Nanobody variants against a DUF1918 domain-containing protein

The target was a DUF1918 domain-containing protein from Actinomycetes. Its site consisted of strands and adjoining loops bearing aromatic, aliphatic and charged side chains.

Target sequence: MRAHVGDWLVVESRHLDEHVRRGRIVRMDHPDGTPPYVVHWTEDDRETLFFPGPETHVQPEERVRHTA

Starting nanobody: EVQLVESGGGLVQPGGSLRLSCAASGRTFSDLVMAWYRQAPGKGRELVAGIGPGGSTGYADSVKGRFTISRDNAKNTLYLQMNSLRPEDTAVYYCAAGEYSGGGGGIDLGDDNDYWGQGTLVTVSS

A model of the two together, with the target as the first chain:
Amino acid sequence: MRAHVGDWLVVESRHLDEHVRRGRIVRMDHPDGTPPYVVHWTEDDRETLFFPGPETHVQPEERVRHTA
Amino acid sequence: EVQLVESGGGLVQPGGSLRLSCAASGRTFSDLVMAWYRQAPGKGRELVAGIGPGGSTGYADSVKGRFTISRDNAKNTLYLQMNSLRPEDTAVYYCAAGEYSGGGGGIDLGDDNDYWGQGTLVTVSS
Repeated sequence: MRAHVGDWLVVESRHLDEHVRRGRIVRMDHPDGTPPYVVHWTEDDRETLFFPGPETHVQPEERVRHTA
Repeated sequence: EVQLVESGGGLVQPGGSLRLSCAASGRTFSDLVMAWYRQAPGKGRELVAGIGPGGSTGYADSVKGRFTISRDNAKNTLYLQMNSLRPEDTAVYYCAAGEYSGGGGGIDLGDDNDYWGQGTLVTVSS
């Protein structure tokens, strides 16, 4: 997985009826864009260090949906 | 179940170094996201550093360049090398781990730590 600061993470559950969690990458330690990422989560306004799993998708900054 | 036991804390002078260890026992060793947290007196617990199963690392800005997180999967041991210690690094340091099991699209170190050690005290003072 590769991403840039300002990109969005969309975290989808394996359970289809669960809420999708969205966060914006605000900092990265790795210049090549590989995880982990510091993420600002829209749903609780926290910034946390996030290690993506298999159900994490990157959306480029210009194409992020703001509704869930 | 995973059990975590920290060691290596102590009293050190400013500018000194310490190496913390966290021995993990139980199952699912290779799939853990592991982390060090610290809690200073009268303050909330804060993330210091995290390391993924493949060895990728992330650090709090306050420790970047001074602390190094590492893991030895053959020994199921997490390490924190702390250099250039400052009085503000004084805290109880906790080892924590999260599993990728159970429905999520990753491990958020803000919430997803399933296992915690009891902590080891580091005091940086002259």

Residues were numbered sequentially along each chain, not by an antibody scheme. All structures and outcomes came from computation, and none from experiment.

Round 1 made the replacement I107V in CDR3 of the starting binder, where I107 shared a backbone hydrogen bond with target F51. With I107V in place, the binder was predicted to outperform the start. Valine kept that bond, and binder D108 now packed against target F50. The shorter side chain may have let the loop settle more closely. I107V was carried forward.

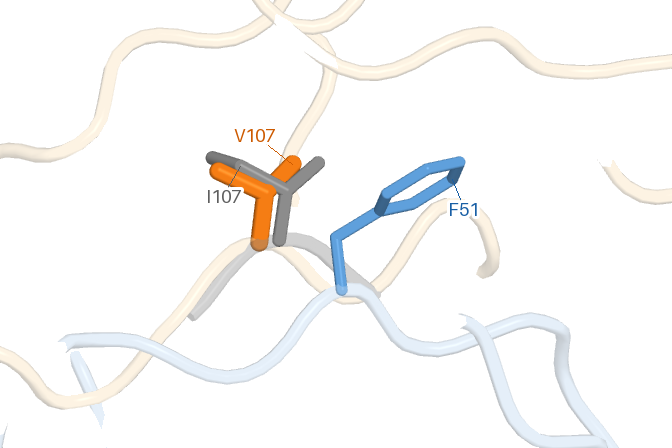
I107V beside target F51, with the old side chain gray, the new one orange and target residues blue. In every panel, a dashed line is a polar contact in that particular model; the text counts only contacts that most of the models share.

Round 2 tried G58A in CDR2, where the glycine grazed target D29, P36 and L49. The running best remained the better binder in the prediction. The added methyl group rested against target D29 and L49, but the backbone of binder G110 lost its hydrogen bond to target R46, which may have outweighed the local gain.

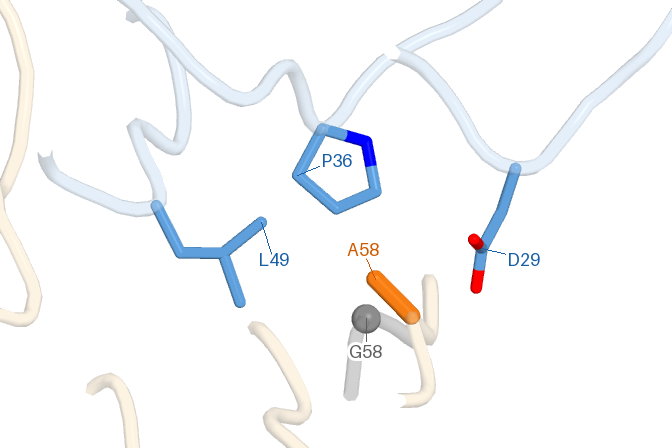
G58A with target D29, P36 and L49.

Round 3 introduced N113D at a CDR3 position with no consistent target contact. It left the nanobody a weaker predicted binder. The variant could not be placed reliably on the target, so contacts did not explain the result.

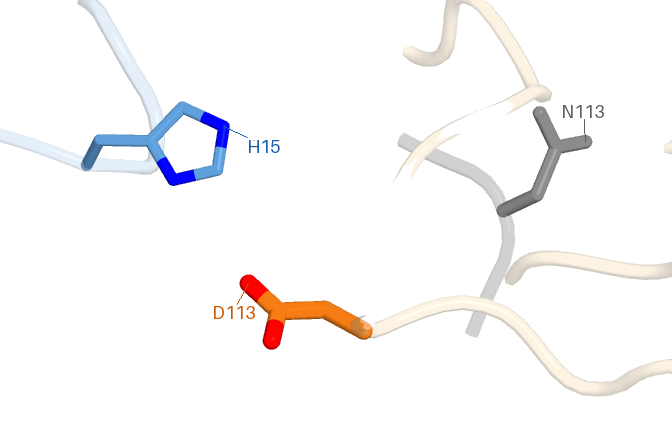
N113D near target H15, with the variant laid onto the earlier design's pose.

Round 4 combined V33W+G103H+L109W. In CDR1, V33 lay against target F51. In CDR3, G103 brushed target E55, while L109 contacted target L49 and F51 and bonded to the L49 backbone. Once these replacements were introduced, the modelled interaction weakened greatly, and no dependable pose emerged. The tryptophans may have crowded the surface around target F51, although no single replacement could be blamed.

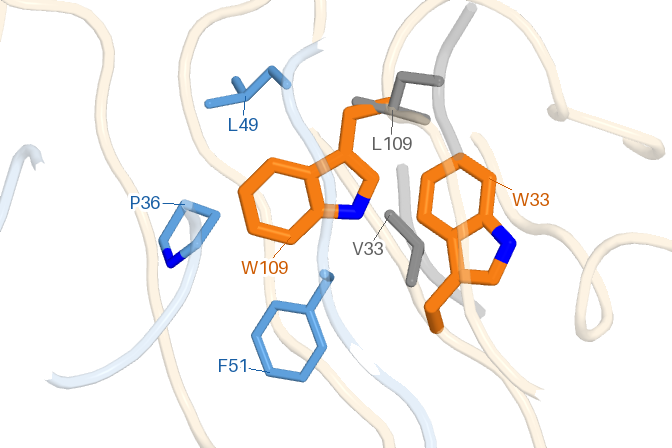
V33W+L109W with target P36, L49 and F51.

Round 5 combined S56G+G58A+G105F, all at positions of only faint contact. In CDR2, S56 lay near target P35, P36 and F51, and G58 near target D29, P36 and L49. In CDR3, G105 skimmed target V11, E12, F50, G53 and T56. The set amounted to a predicted upgrade to binding and became the running best.

The pose shifted. Binder F105 packed against target F51 and took over the backbone bond to it from binder V107. Binder A58 met target D29 and L49, while G56 only grazed target F51. Binder Y100 gained packing and a hydrogen bond with target E55, and the binder's G102 backbone bonded to target R21. Salt bridges from binder D61 to target R27 and binder D108 to target R21 were lost. Aromatic packing plausibly supported the new arrangement, but the credit could not be divided, and G58A alone had been unfavorable.

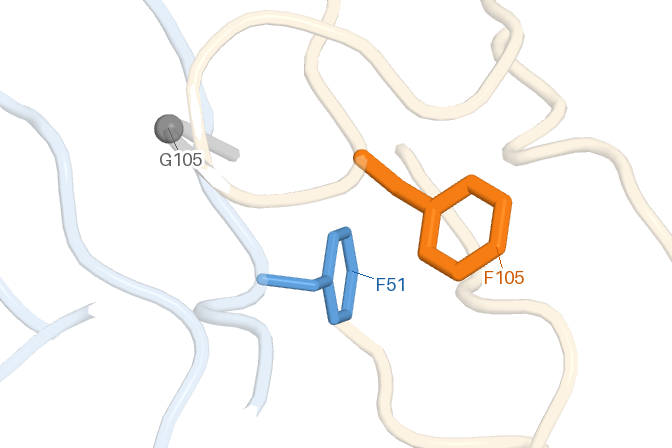
G105F beside target F51, with the old binder laid onto the new pose.

Round 6 made G106E in CDR3, where the glycine lightly touched target L49 and F50. Computationally, the binder carrying G106E bound favorably compared with the running best. The glutamate formed a salt bridge with target R21, hydrogen-bonded to target T48 and packed against T48 and F50, though binder D112 stopped packing against target R46. Glutamate seemed to suit this spot because its methylenes could lie along the surface while its carboxylate reached the arginine. G106E was kept.

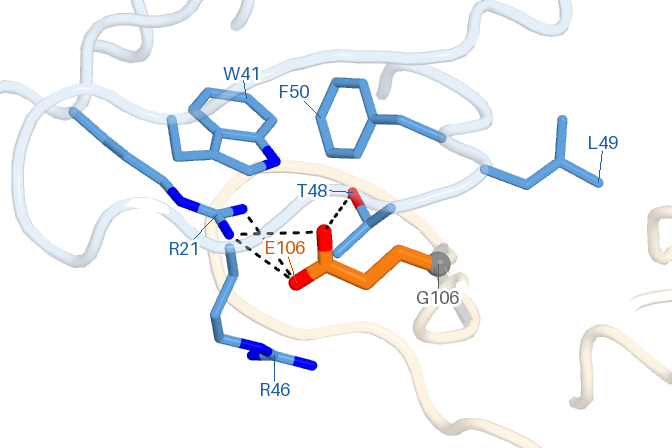
G106E among target R21, T48, L49 and F50.

Round 7 tested E106T, replacing the glutamate that engaged target R21, T48 and F50. With E106T in place, the binder was predicted to underperform the running best. Threonine retained only the packing against target T48, and binder D112 lost its backbone bond to target R46. A short, neutral side chain probably could not make up for the missing salt bridge and hydrogen bond.

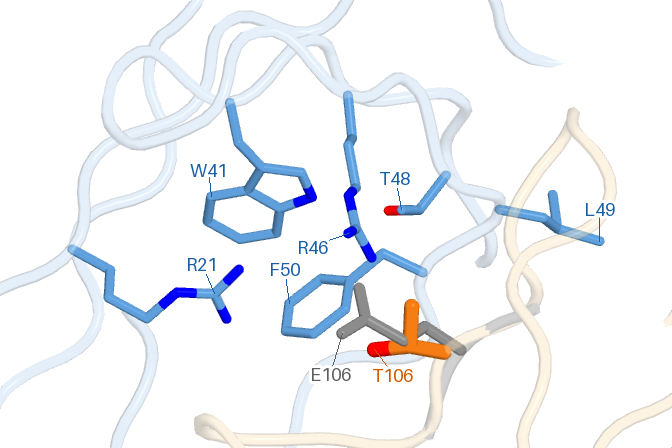
E106T among target R21, T48, L49 and F50.

Round 8 tried G104Y in CDR3, where the glycine passed lightly over target F50, F51, P52 and G53. The running best was expected to be the better binder by far. The tyrosine packed against target V11, F50 and P52 and hydrogen-bonded to target R21, and binder Y59 gained a backbone bond to target R27. However, binder Y100 lost its hold on target G53 and E55. Making room for the ring apparently cost more than its new contacts returned.

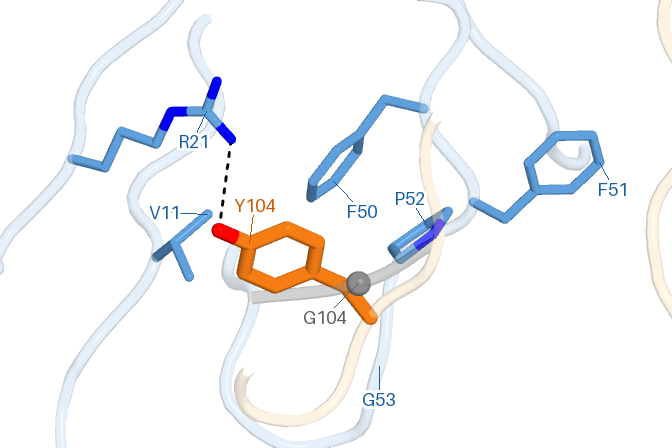
G104Y with target V11, R21, F50 and P52.

Round 9 introduced D112W in CDR3, where the aspartate held target R46 through a salt bridge and a backbone hydrogen bond. The replacement left a weaker binder in the model. Tryptophan lay against target R46 but made neither polar interaction, suggesting that this arginine was better served by an opposite charge than by a broad ring.

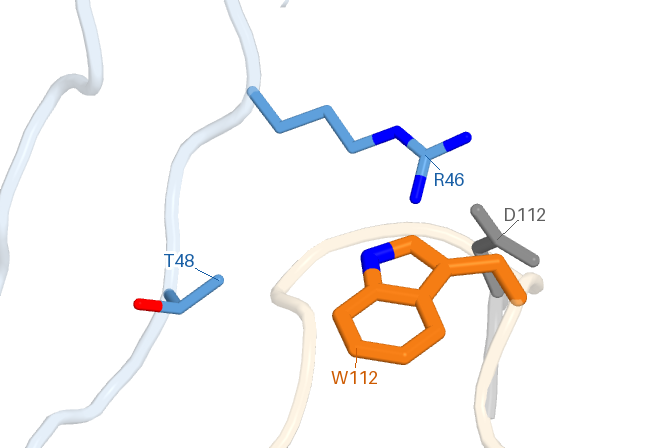
D112W beside target R46 and T48.

Round 10 combined G103L+F105Y+V107I in CDR3. The G103 backbone bonded to target G53 and T56, while F105 and V107 made backbone bonds and packing contacts with target F51 and L49, respectively. Once the set was introduced, the computed interaction weakened sharply. Binder L103 touched target V11 and S13 but lacked the glycine's bonds. Binder Y105 kept its predecessor's contacts, and I107 kept only the backbone bond. Binder Y100 also lost its packing, and G102 its bond to target R21. Distortion around position 103 was a plausible cause, though it was not isolated.

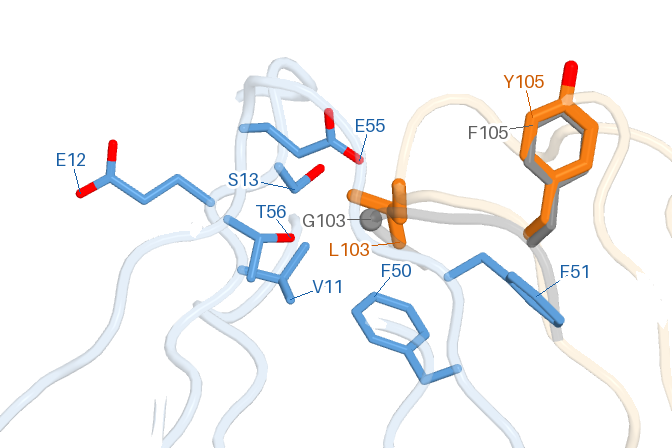
G103L+F105Y with target V11, S13, F51 and T56.

Round 11 made G50N in CDR2, at a glycine in marginal contact with target L49. This was a large downgrade to predicted binding. Asparagine only brushed target F51, while binder T57 and Y59 lost their backbone bonds to target H30 and D29, and binder A58 came off target L49. The added side chain likely nudged this part of the binder away from the target.

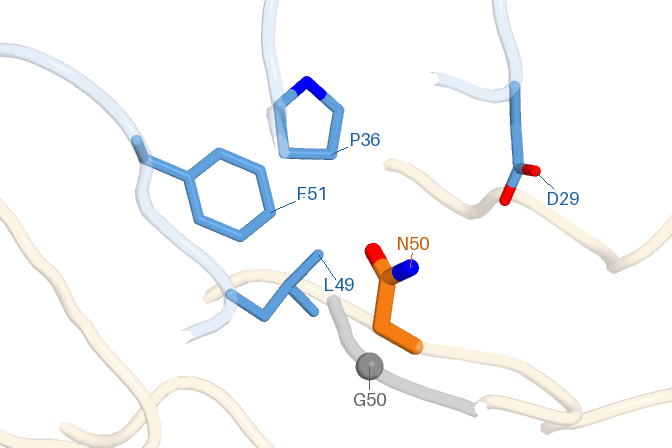
G50N with target D29, P36, L49 and F51.

Round 12 tested Y100T in CDR3, where the tyrosine rested on target G53 and E55 and hydrogen-bonded to E55. Computationally, the variant bound very unfavorably compared with the running best. Threonine made no lasting target contact, binder G102 lost its bond to target R21, and binder F105 no longer packed against target F51. The tyrosine's reach seemed to matter both for touching the target and for bracing the loop.

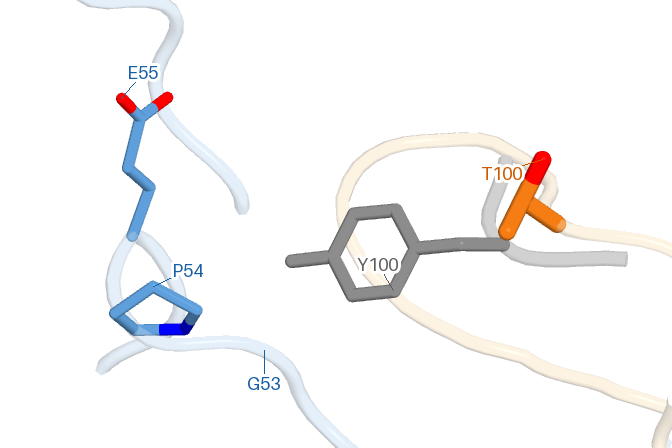
Y100T beside target G53, P54 and E55.

Round 13 tried V33I in CDR1, where valine contacted target F51. With V33I in place, the binder roughly matched the running best in predicted binding. Isoleucine kept that contact, although binder F105 lost its packing against target F51 and binder D112 its backbone bond to target R46. The contacts did not explain why those losses cost so little. V33 was retained.

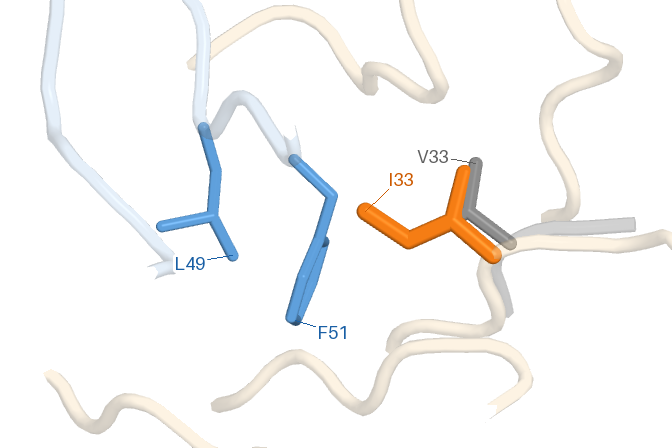
V33I beside target L49 and F51.

Round 14 introduced E106V at the CDR3 glutamate that paired with target R21 and contacted T48 and F50. The running best stood as much the better binder in the model. Valine still packed against target T48 and F50, but the salt bridge and hydrogen bond vanished. Binder V107 also lost its packing against target L49, and binder D112 its backbone bond to target R46. Together with E106T, this suggested that the position needed glutamate's charge and reach, and that short, branched side chains fitted poorly.

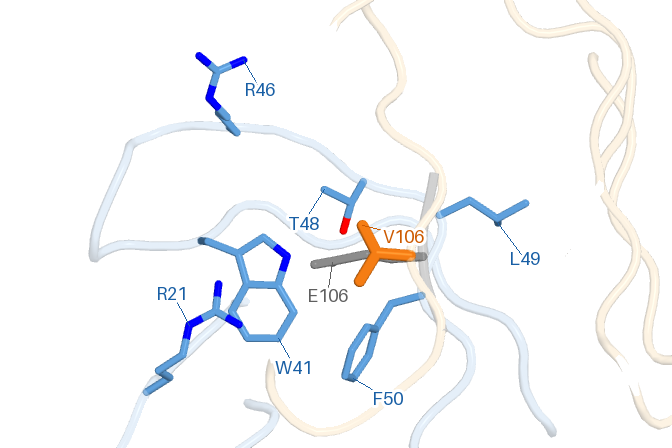
E106V among target R21, T48, L49 and F50.

Round 15 combined Y100H+G103F+D108R in CDR3. Y100 engaged target G53 and E55, G103 bonded to target G53 and T56, and D108 formed a salt bridge with target R46. The set left the nanobody a far weaker predicted binder. Histidine scarcely reached target E55, phenylalanine traded the backbone bonds for packing against target V11 and R21, and arginine put a positive charge against target R46. Binder Y59 and G102 lost their backbone bonds, and F105 its packing. Charge repulsion and loop distortion may both have contributed.

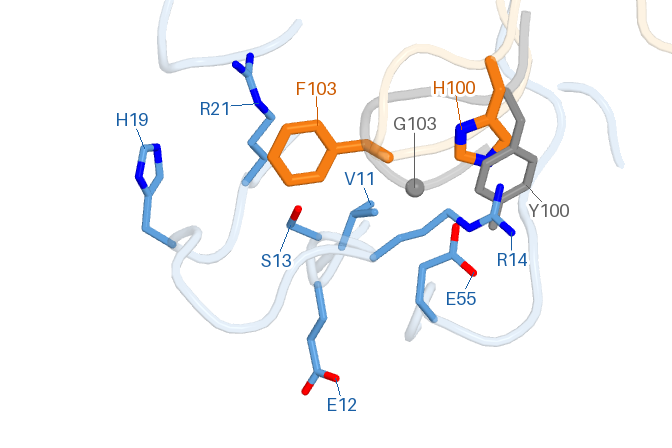
Y100H+G103F with target V11, R21 and E55.

Round 16 combined V33I+A58S+G104L, one in each CDR. V33 contacted target F51, A58 contacted target L49, and G104 skimmed target F50 through G53. Once these were introduced, the predicted interaction weakened severely, and the pose was too uncertain to assign contacts. Since V33I alone had been about neutral, suspicion fell on A58S, G104L or the combination. Trouble from bulk at position 104 would have been consistent with G104Y.

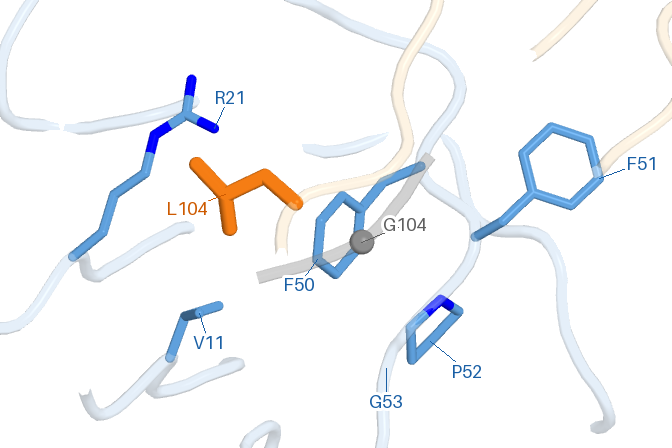
G104L with target V11, R21 and F50 through G53.

Round 17 made L109S in CDR3, where leucine nestled against target V38, E47, T48 and L49 and shared a backbone bond with E47. It counted as a major downgrade to modelled binding. Serine held no stable target contact. Binder Y100 and V107 gained packing against target F51, and binder D108 against target T48, but binder Y100 let go of target E55 and binder Y59 lost its bond to target D29. Such widespread changes suggested that the leucine was a hydrophobic anchor for the whole pose.

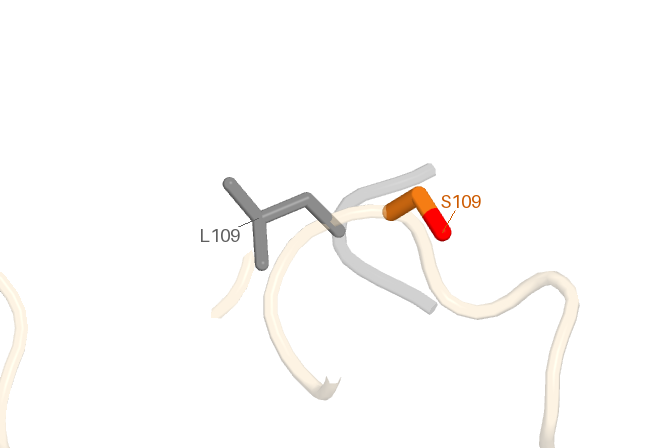
L109S with the old binder laid onto the new pose and no target residue close enough to be drawn.

The best design overall came from round 6 and carried S56G+G58A+G105F+G106E+I107V. It was predicted to bind far better than the start, with moderate confidence in the modelled interface.

Final nanobody: EVQLVESGGGLVQPGGSLRLSCAASGRTFSDLVMAWYRQAPGKGRELVAGIGPGGGTAYADSVKGRFTISRDNAKNTLYLQMNSLRPEDTAVYYCAAGEYSGGGFEVDLGDDNDYWGQGTLVTVSS

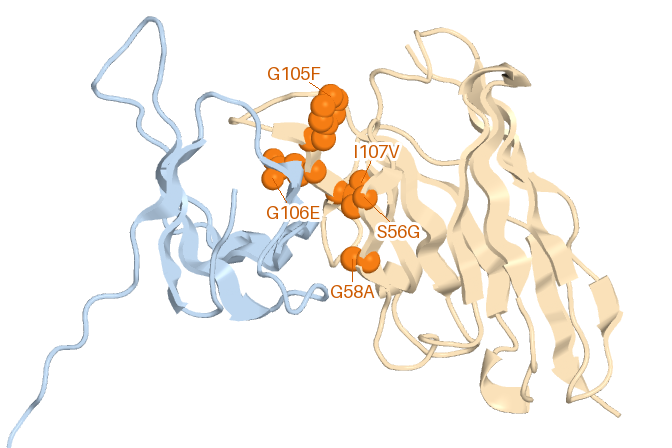
The whole final complex, with the target pale blue, the binder pale orange and side chains that differ from the start as orange spheres.

The predictions favored a binder whose CDR3 ran along a target strand, with binder F105, V107 and L109 making backbone bonds to target F51, L49 and E47. That stretch worked best with an aromatic ring at 105, a compact aliphatic side chain at 107 and leucine at 109, although the ring's contribution was never isolated. Around it, the preferred design offered acids to the target's arginines, with binder E106 facing target R21 and binder D108 and D112 facing target R46. Binder Y100 supplied a long, hydrogen-bonding aromatic side chain for target E55. Outside CDR3, nonpolar binder V33, L47 and A58 covered target F51 and L49, the backbones of binder T57 and Y59 held target H30 and D29, and binder K64 paired with target D29.

The predictions also favored keeping glycine at binder positions 50 and 104, and probably at 103, which was changed only in combinations. They argued against shortening binder Y100 or L109, removing the acids that faced the arginines, and adding bulk that won local contacts at the expense of hydrogen bonds elsewhere.